# Reading an interface: a minibinder against an IclR family regulator

The target was a bacterial protein containing an IclR family transcriptional regulator domain; the sequence used may be just one domain of it.

Target sequence: MSACLVGSVMPLLNSATGQACAAWVPEIQIVPLIDRELRGPGAGKAGLTDWLNCRARWQTVRHEGVARIAGTLVHGIDSVAVPVLDSQGKLAGAITALGLSSVFDSSLEGAPSRLLREAGRALSLRLGYHGQALTTGSAPAKRGRRAKAAPESA

Starting binder, 69 residues: MRYRYEEIRKVDEDNDEPNSLTFTPMFFDLDDPEDRKKAEEYLKENAEELKEMFEWFAENDTLLEIDLR

Co-folded model of the target and the binder:
């Protein structure tokens, strides 16, 4: 039990890694963790003070493909993180880079964000991720072009 | 930089609740020669695709973390 938690616990709000991960898991899996972090030590350090802020951040992370923290969590440190997805499109991991704010460009257009998105995609492809939706006849909601183009309009 | 990041990672180390987001982290402080050696070993085993990322970040004083389930 403790072996899974020791050294592996990652704040979901107060880390770029955690934000990248939280954006790709169902909320039901993380409700108690988020509730605890919103009340616990360091609450609000990443600018996330309630569930509305969290959901808005997760939407941005999903849209941009990267979570970014610019100096607000640890003074002078910027960070970016991206998810790694498995063959079913589920969260399998993350890649995170951190550097000094003075030289690390954490912007969406910066080299760290771009390189991490490329590396996360490459590692996801190695795990079998190809943007797959369910392969059965039932169409997943709002997934993939082909799944959307082929849903039965019943 | 690594030492400050590790302090953040331990913010809630007394938490014993199950966490579906538990991962096995690998850290690479690319200023540190021992960690560059770890990165080289990781590349041999896993993917040349990550080589450009490691090389760029090694030139730019970064800490990399790769977390996989």
């Amino acid at each position: 039990m403790s072996a899974c938690l020791v050294g592996s616990v990652m704040p979901l709000l107060n880390s770029a890694t955690g934000q990248a991960c939280a954006a790709w898991v169902p909320e039901i899996q993380i409700v108690p963790l988020i509730d605890r972090e919103l009340r616990g030590p360091g609450a609000g350090k990443a600018g996330l003070t309630d569930w509305l802020n969290c959901r808005a951040r997760w939407q941005t992370v999903r849209h941009e493909g990267v979570a970014r923290i610019a100096g607000t969590l640890v003074h002078g440190i910027d960070s970016v993180a991206v998810p790694v997805l498995d063959s079913q499109g589920k969260l399998a991991g993350a890649i995170t880079a951190l550097g000094l704010s003075s030289v690390f460009d954490s912007s969406l257009e910066g080299a760290p964000s771009r390189l991490l998105r490329e590396a996360g995609r490459a590692l996801s492809l190695r795990l079998g991720y190809h943007g797959q939706a369910l392969t059965t006849g039932s169409a997943p909601a709002k997934r993939g072009r082909r799944a959307k183009a082929a849903p039965e309009s019943a | 930089m690594r030492y400050r990041y590790e302090e953040i990672r331990k913010v809630d180390e007394d938490n014993d609740e199950p966490n579906s987001l538990t991962f096995t982290p690998m850290f690479f402080d690319l200023d540190d020669p021992e960690d560059r050696k770890k990165a080289e070993e990781y590349l041999k085993e896993n993917a040349e695709e990550l080589k450009e990322m490691f090389e760029w970040f090694a030139e730019n004083d970064t800490l990399l973390e790769i977390d996989l389930r």

The site on the target comprised a strand running from Ala92 to Leu100, a largely hydrophobic helix face from Ala111 to Leu127 that included Arg126, and a surface formed by the N-terminal segment and nearby helices. The starting binder paired its second strand with that target strand and laid its third helix against the helix face.

All structures and changes in binding described here were predicted by computation, and none was measured. Each design was compared with its parent, the best design up to that point. Below, target residues are labelled as such, and all others belong to the binder.

## 1. R2K/T62V

Arg2, in the first helix, had no steady partner, while loop residue Thr62 rested against target Phe104. The pair was predicted to be damaging. The variant could not be placed reliably on the target, so its contacts offered no explanation.

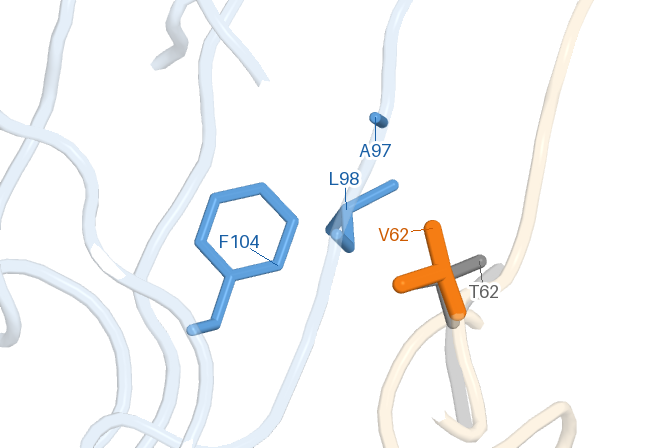
T62V near target Ala97, Leu98 and Phe104, with the old side chain gray, the new one orange and target residues blue. Only one of the repeated predictions is pictured each time, with dashes for its possible hydrogen bonds; the discussion ignores those that don't recur across predictions.

## 2. D16E/E49Q

Loop residue Asp16 made no lasting contact. Glu49, in the third helix, touched target Ala122 and formed a salt bridge with target Arg126. Predicted affinity was lower, and no dependable complex emerged. Glutamine cannot form a salt bridge, which may have mattered in this parent.

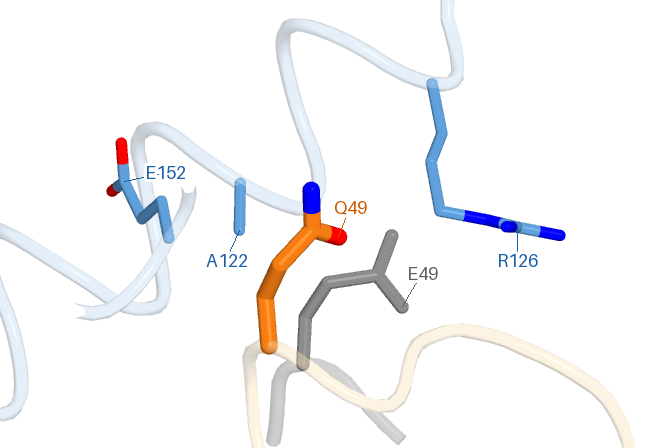
E49Q beside target Ala122 and Arg126.

## 3. N15Y/L21M

In the loop before the first strand, Asn15 grazed target Arg36, and Leu21 sat among target Leu12, Val25 and Ile30. These substitutions lowered predicted affinity. Tyr15 reached target Val9, Leu33 and Arg36, but Met21 exchanged target Ile30 for Cys21, and Ser20 lost its hydrogen bond to target Gln29. The added packing may not have offset a poorer loop fit.

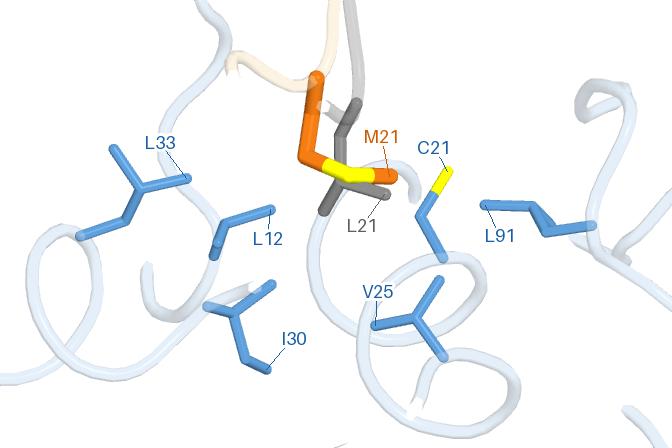
L21M among target Leu12, Cys21, Val25 and Ile30.

## 4. D16A/L68M

Asp16 had no regular contact, and Leu68, in the second strand, lay against target Val84. The combination was predicted to be advantageous and became the parent. Ala16 now met target Val9, while Met68 lightly brushed target Val84, Ala92, Gly93 and Leu127. A small nonpolar residue plausibly suited the neighbouring valine better than aspartate or glutamate, though neither substitution was tested alone.

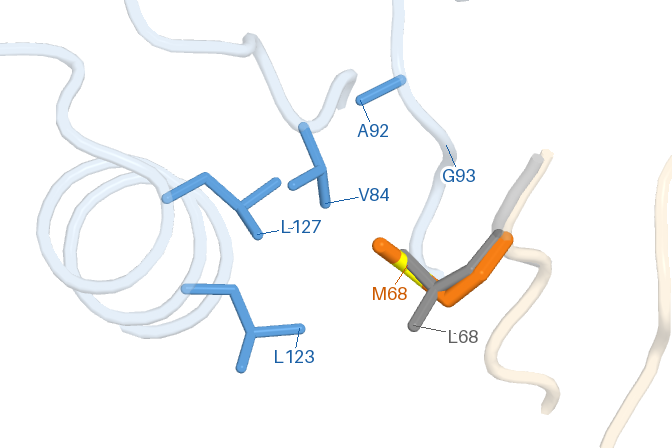
L68M with target Val84, Ala92, Gly93 and Leu127.

## 5. M1Y/L63V

Met1 spanned target Ile77, Leu98, Gly99 and Leu100. Leu63 both touched target Leu98 and shared a backbone hydrogen bond with it. This design had lower predicted affinity. Val63 preserved both interactions, whereas Tyr1 retained only target Leu100, suggesting that a rigid ring followed this surface less well than flexible methionine.

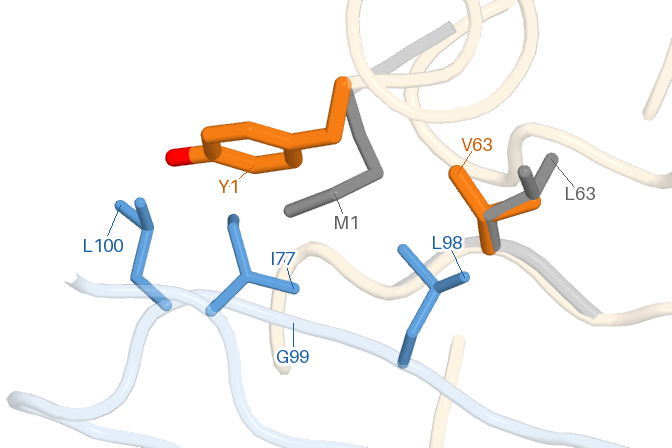
M1Y/L63V near target Ile77, Leu98, Gly99 and Leu100.

## 6. R4W/M68Y

Arg4, in the first helix, skimmed target Ile77, and Met68 sat loosely by target Val84, Ala92, Gly93 and Leu127. The change was predicted to be severely damaging. Either aromatic ring might have crowded the interface, but without a credible bound model this remained conjecture.

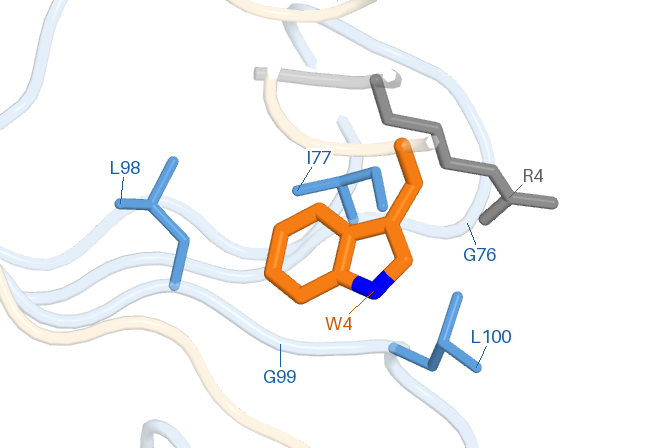
R4W near target Gly76, Ile77 and Leu98.

## 7. P25D/E52D/L63M

Pro25, in the first strand, grazed target Val6, Gly7 and Ser8. Glu52 leaned on target Leu115 near the like-charged target Glu118, and Leu63 engaged target Leu98. Predicted affinity was far lower. The binder shifted: Asp25 only brushed target Leu5 and Val6, Asp52 lost steady contact, and Met63 kept just its backbone bond. Lost side-chain packing probably contributed.

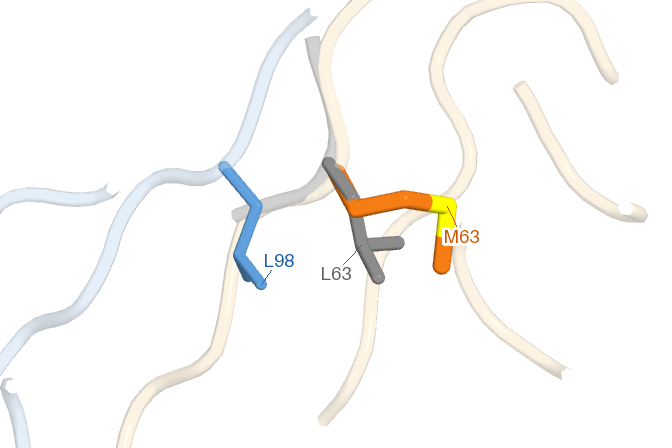
L63M beside target Leu98.

## 8. L64D/D67N

In the second strand, Leu64 rested on target Ala97, and Asp67 made a backbone hydrogen bond with target Ala94. Together the substitutions were predicted to be highly damaging, and the binder's position became uncertain. Putting a carboxylate against nonpolar surface costs hydration, making Asp64 a plausible cause, although Asn67 could not be excluded.

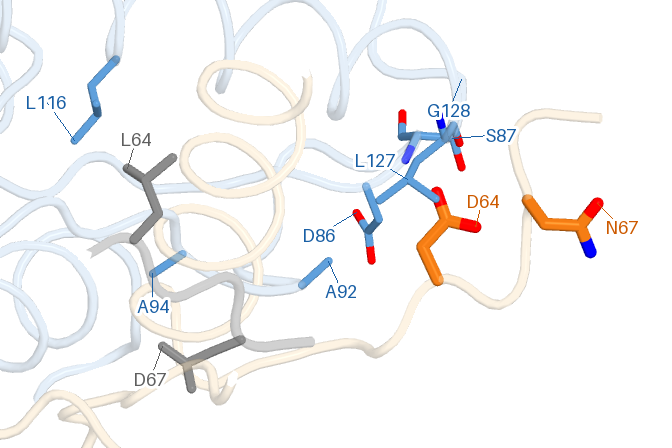
L64D/D67N laid onto the parent's pose, near target Ala92, Ala94 and Leu116.

## 9. R9L/F23L/N46D

Loop residue Arg9 hydrogen-bonded to target Ser8 and touched target Met10. Phe23, in the first strand, paired its backbone with target Ser8 and covered target Cys21, Leu91 and Gly93. In the third helix, Asn46 bonded through its backbone to target Arg126. Predicted affinity was higher, and all three substitutions were carried forward.

The binder moved, leaving Leu9 and Leu23 with only light contacts. Asp46 met target Ala122 and took over from Glu49 the salt bridge to target Arg126, which also bonded to the backbones of Tyr42 and Leu43. Leu43 gained packing against target Leu123. Better engagement of the arginine may explain the gain, but no single substitution could be credited.

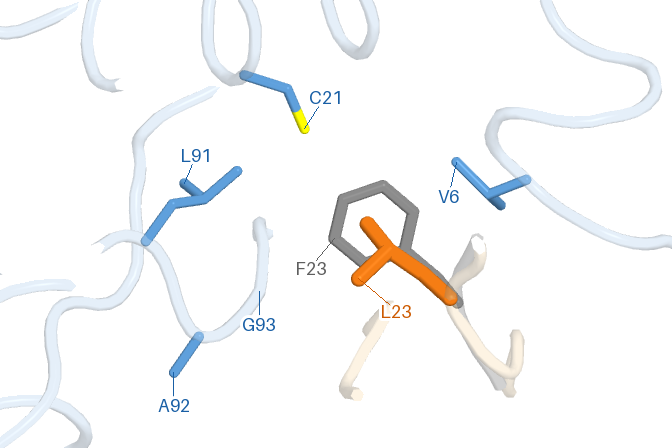
F23L among target Cys21, Leu91, Ala92 and Gly93.

## 10. L43Y/E65K

Leu43, in the second helix, contacted target Leu123 and Arg126, while Glu65 paired backbones with target Thr96. The result was a much lower predicted affinity, with no trustworthy bound arrangement. Extra bulk at position 43 or charge reversal at 65 could have been responsible.

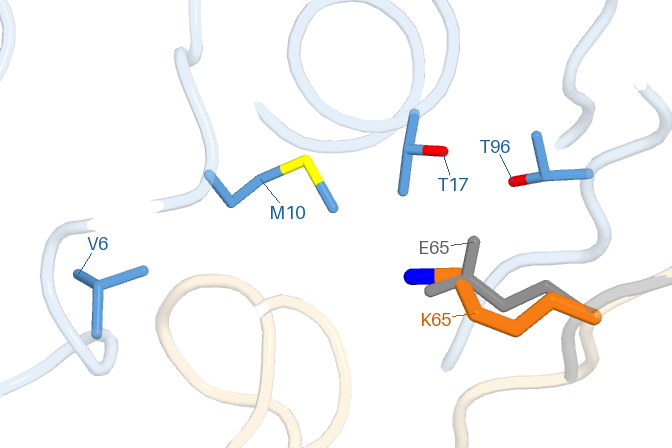
E65K near target Met10, Thr17 and Thr96.

## 11. I8L/L23M

Ile8, in the first helix, lacked a steady partner in this parent, and Leu23 skimmed target Cys21, Ala92 and Gly93. The pair was predicted to be tolerated, and the parent was retained. Leu8 reached target Leu73; Met23 lay against target Cys21, Leu91 and Gly93 and paired backbones with target Cys4. These extra contacts brought no clear predicted gain.

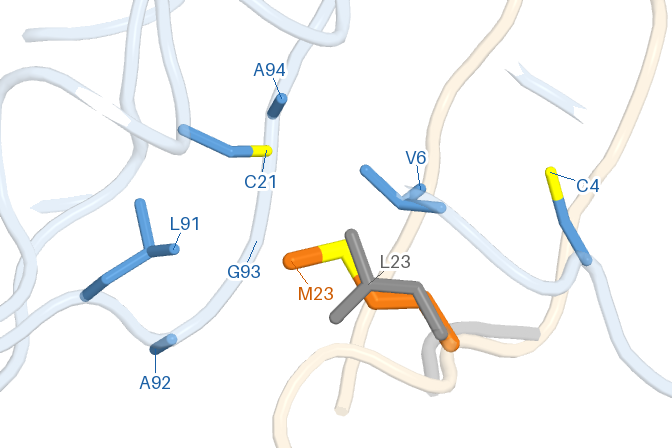
L23M with target Cys4, Cys21, Leu91 and Gly93.

## 12. N19S/S20P

Loop residues Asn19 and Ser20 lightly touched target Leu33 and Gln29, respectively. Their replacement was predicted to be advantageous, giving a new parent. Ser19 settled against target Leu5 and hydrogen-bonded to the backbone of target Val6, while Pro20 brushed target Gln29 and Leu33. The first helix also gained contacts. Proline restricts backbone motion and may have helped position the small serine.

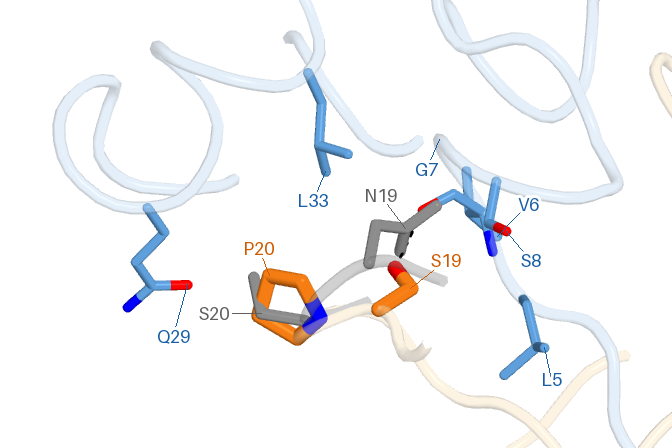
N19S/S20P near target Leu5, Val6, Gln29 and Leu33.

## 13. R4D/V11I

Arg4 now bonded to the backbone of target His75 and rested on target Ile77; loop residue Val11 grazed target Val9. Predicted affinity was about the same, so the parent stayed. Neither new residue held a steady contact, and Met1 lost packing, while Leu63 regained it against target Leu98. The contacts of Arg4 therefore appeared dispensable.

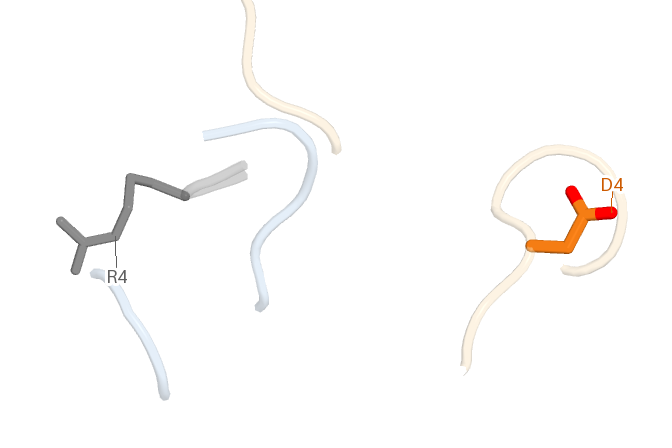
R4D, with the parent laid onto the new pose and no target residue close enough to draw.

## 14. L21E/D67E

Leu21 touched target Val6 and Val25 and paired backbones with the former, as Asp67 did with target Ala94. This design was predicted to be strongly damaging, and no convincing complex was obtained. A charge at position 21 would probably suit the valines poorly, although its effect was not isolated.

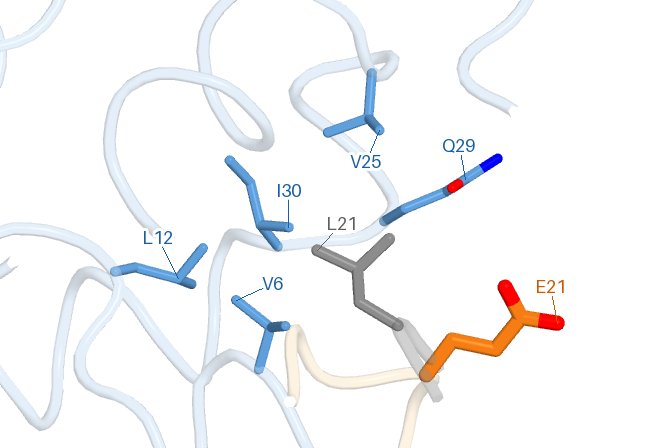
L21E laid onto the parent's pose, among target Val6, Leu12, Val25 and Ile30.

## 15. K10G/M53A

Loop residue Lys10 hydrogen-bonded to the backbone of target Gly7 and Val9 and lay against target Val9 and Pro11. Met53, in the third helix, covered target Leu115 and Ala119. Predicted affinity fell sharply. In the shifted complex, Gly10 had no steady partner and Ala53 reached only target Leu115. Both truncations removed packing, and glycine may also have loosened the loop.

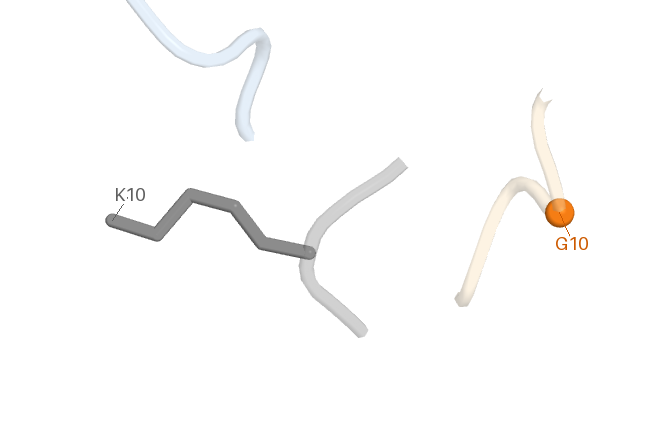
K10G, with the parent superposed on the new pose and no target residue in drawing range.

## 16. L21W/R69V

Leu21 contacted target Val6 and Val25. Terminal Arg69 bonded to the backbone of target Leu91 and Ala92 and leaned on the latter. The substitutions were predicted to be very damaging. The binder shifted, Trp21 touched target Val25 and Ile30 but left Val6, and Val69 retained only target Ala92. The large indole may have displaced the loop, and the lost terminal hydrogen bond could also have counted.

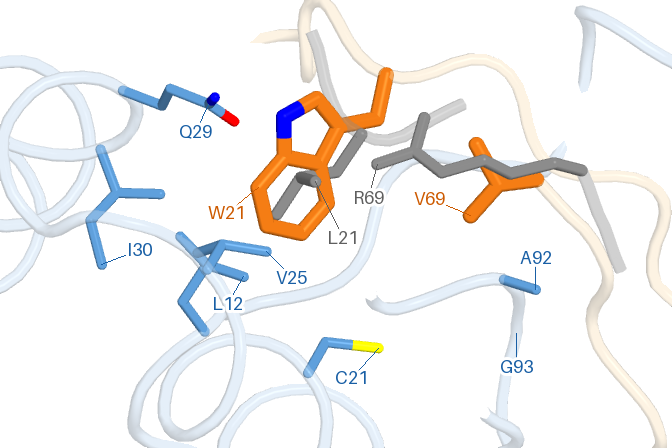
L21W/R69V with target Val25, Ile30 and Ala92.

## 17. L43R/N60P/E65F

Leu43 engaged target Leu123 and Arg126, Asn60 in the third helix grazed target Val103, and Glu65 paired with target Thr96. Far lower affinity was predicted, with no reliable placement. Arginine beside a hydrophobic patch and proline in a helix were both plausible liabilities, inseparable here from the effect of Phe65.

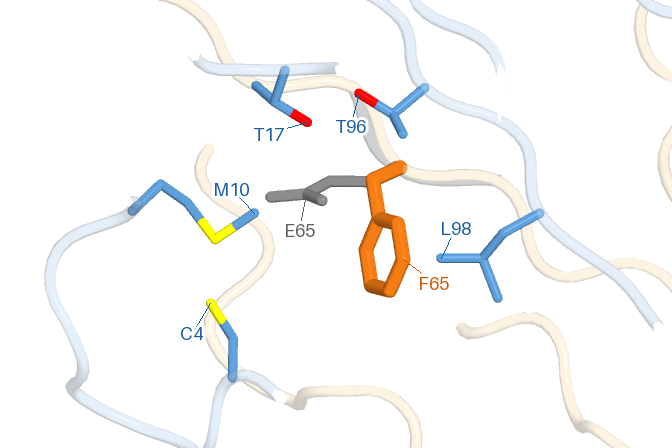
E65F near target Met10, Thr17, Thr96 and Leu98.

## 18. S19E/E52L

Ser19 contacted target Leu5 and the backbone of target Val6, while Glu52 rested on target Leu115. The pair was predicted to be markedly damaging. The binder moved, Glu19 held no steady contact, and Leu52 merely skimmed target Leu115. Glutamate may have been too long to reproduce serine's close hydrogen bond.

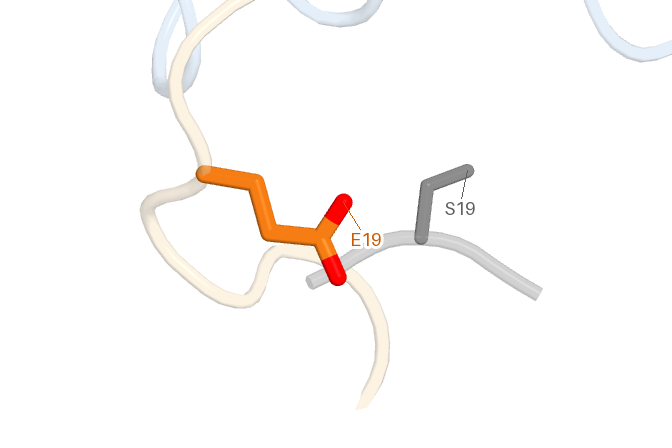
S19E, with the parent overlaid on the new pose and no target residue near enough to show.

## 19. Y5F/I8F/D46M

In the first helix, Tyr5 touched target Met10, and Ile8 sat among target Pro11, Ser15 and Leu98. Asp46 met target Ala122 and formed the salt bridge with target Arg126. Predicted affinity was much lower, and the binding mode was unresolved. Methionine could not maintain the salt bridge, and Phe8 may have been too bulky.

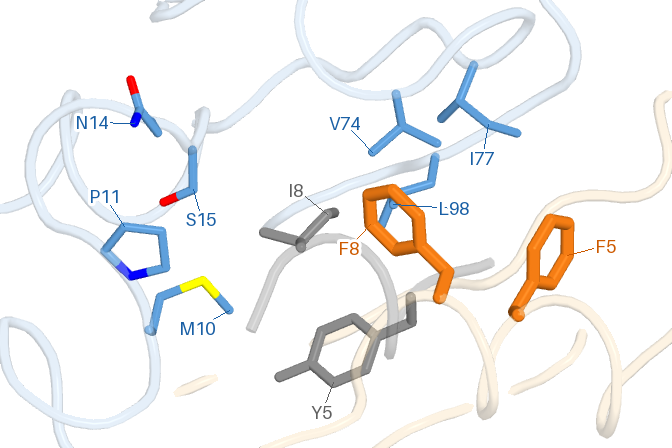
Y5F/I8F laid onto the parent's pose, near target Met10, Pro11, Ser15 and Leu98.

## What the predictions favored

Design 12 was the best overall. It carried R9L/D16A/N19S/S20P/F23L/N46D/L68M, with a confidently modelled interface and far higher predicted affinity than the start.

Final sequence: MRYRYEEILKVDEDNAEPSPLTLTPMFFDLDDPEDRKKAEEYLKEDAEELKEMFEWFAENDTLLEIDMR

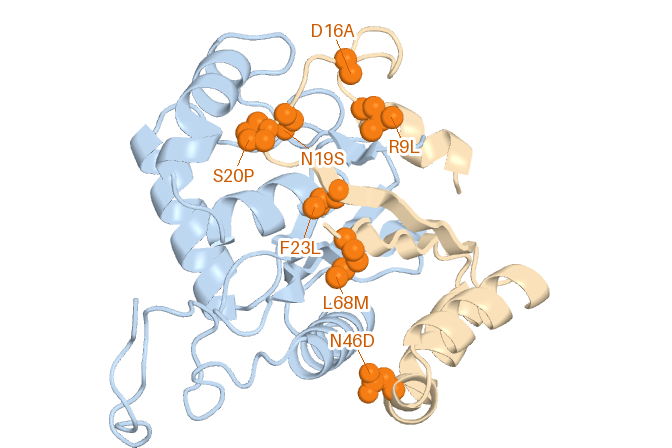
The final complex, with the target pale blue, the binder pale orange and side chains differing from the start as orange spheres.

The predictions favored a strand whose backbone, at positions 63, 65, 67 and 69, paired with target Leu98, Thr96, Ala94 and Ala92, supported by nonpolar Leu64, Ile66 and Met68. Against the target helix, they favored hydrophobic Leu43, Leu50, Met53, Trp56 and Phe57, with a carboxylate, supplied by Asp46, beside target Arg126.

Along the target's N-terminal segment, the preferred loop combined Lys10, small residues at 16 and 19, Pro20 and Leu21. Flexible methionine appeared to suit position 1, while positions 4, 8, 11 and 23 allowed some variation.

Since substitutions always came in groups, the warnings remained inferences. The predictions argued against charges at nonpolar positions 21, 43 and 64, aromatic bulk at 8, 21, 43 and 68, truncation of Lys10 and Met53, and leaving target Arg126 without an acidic partner.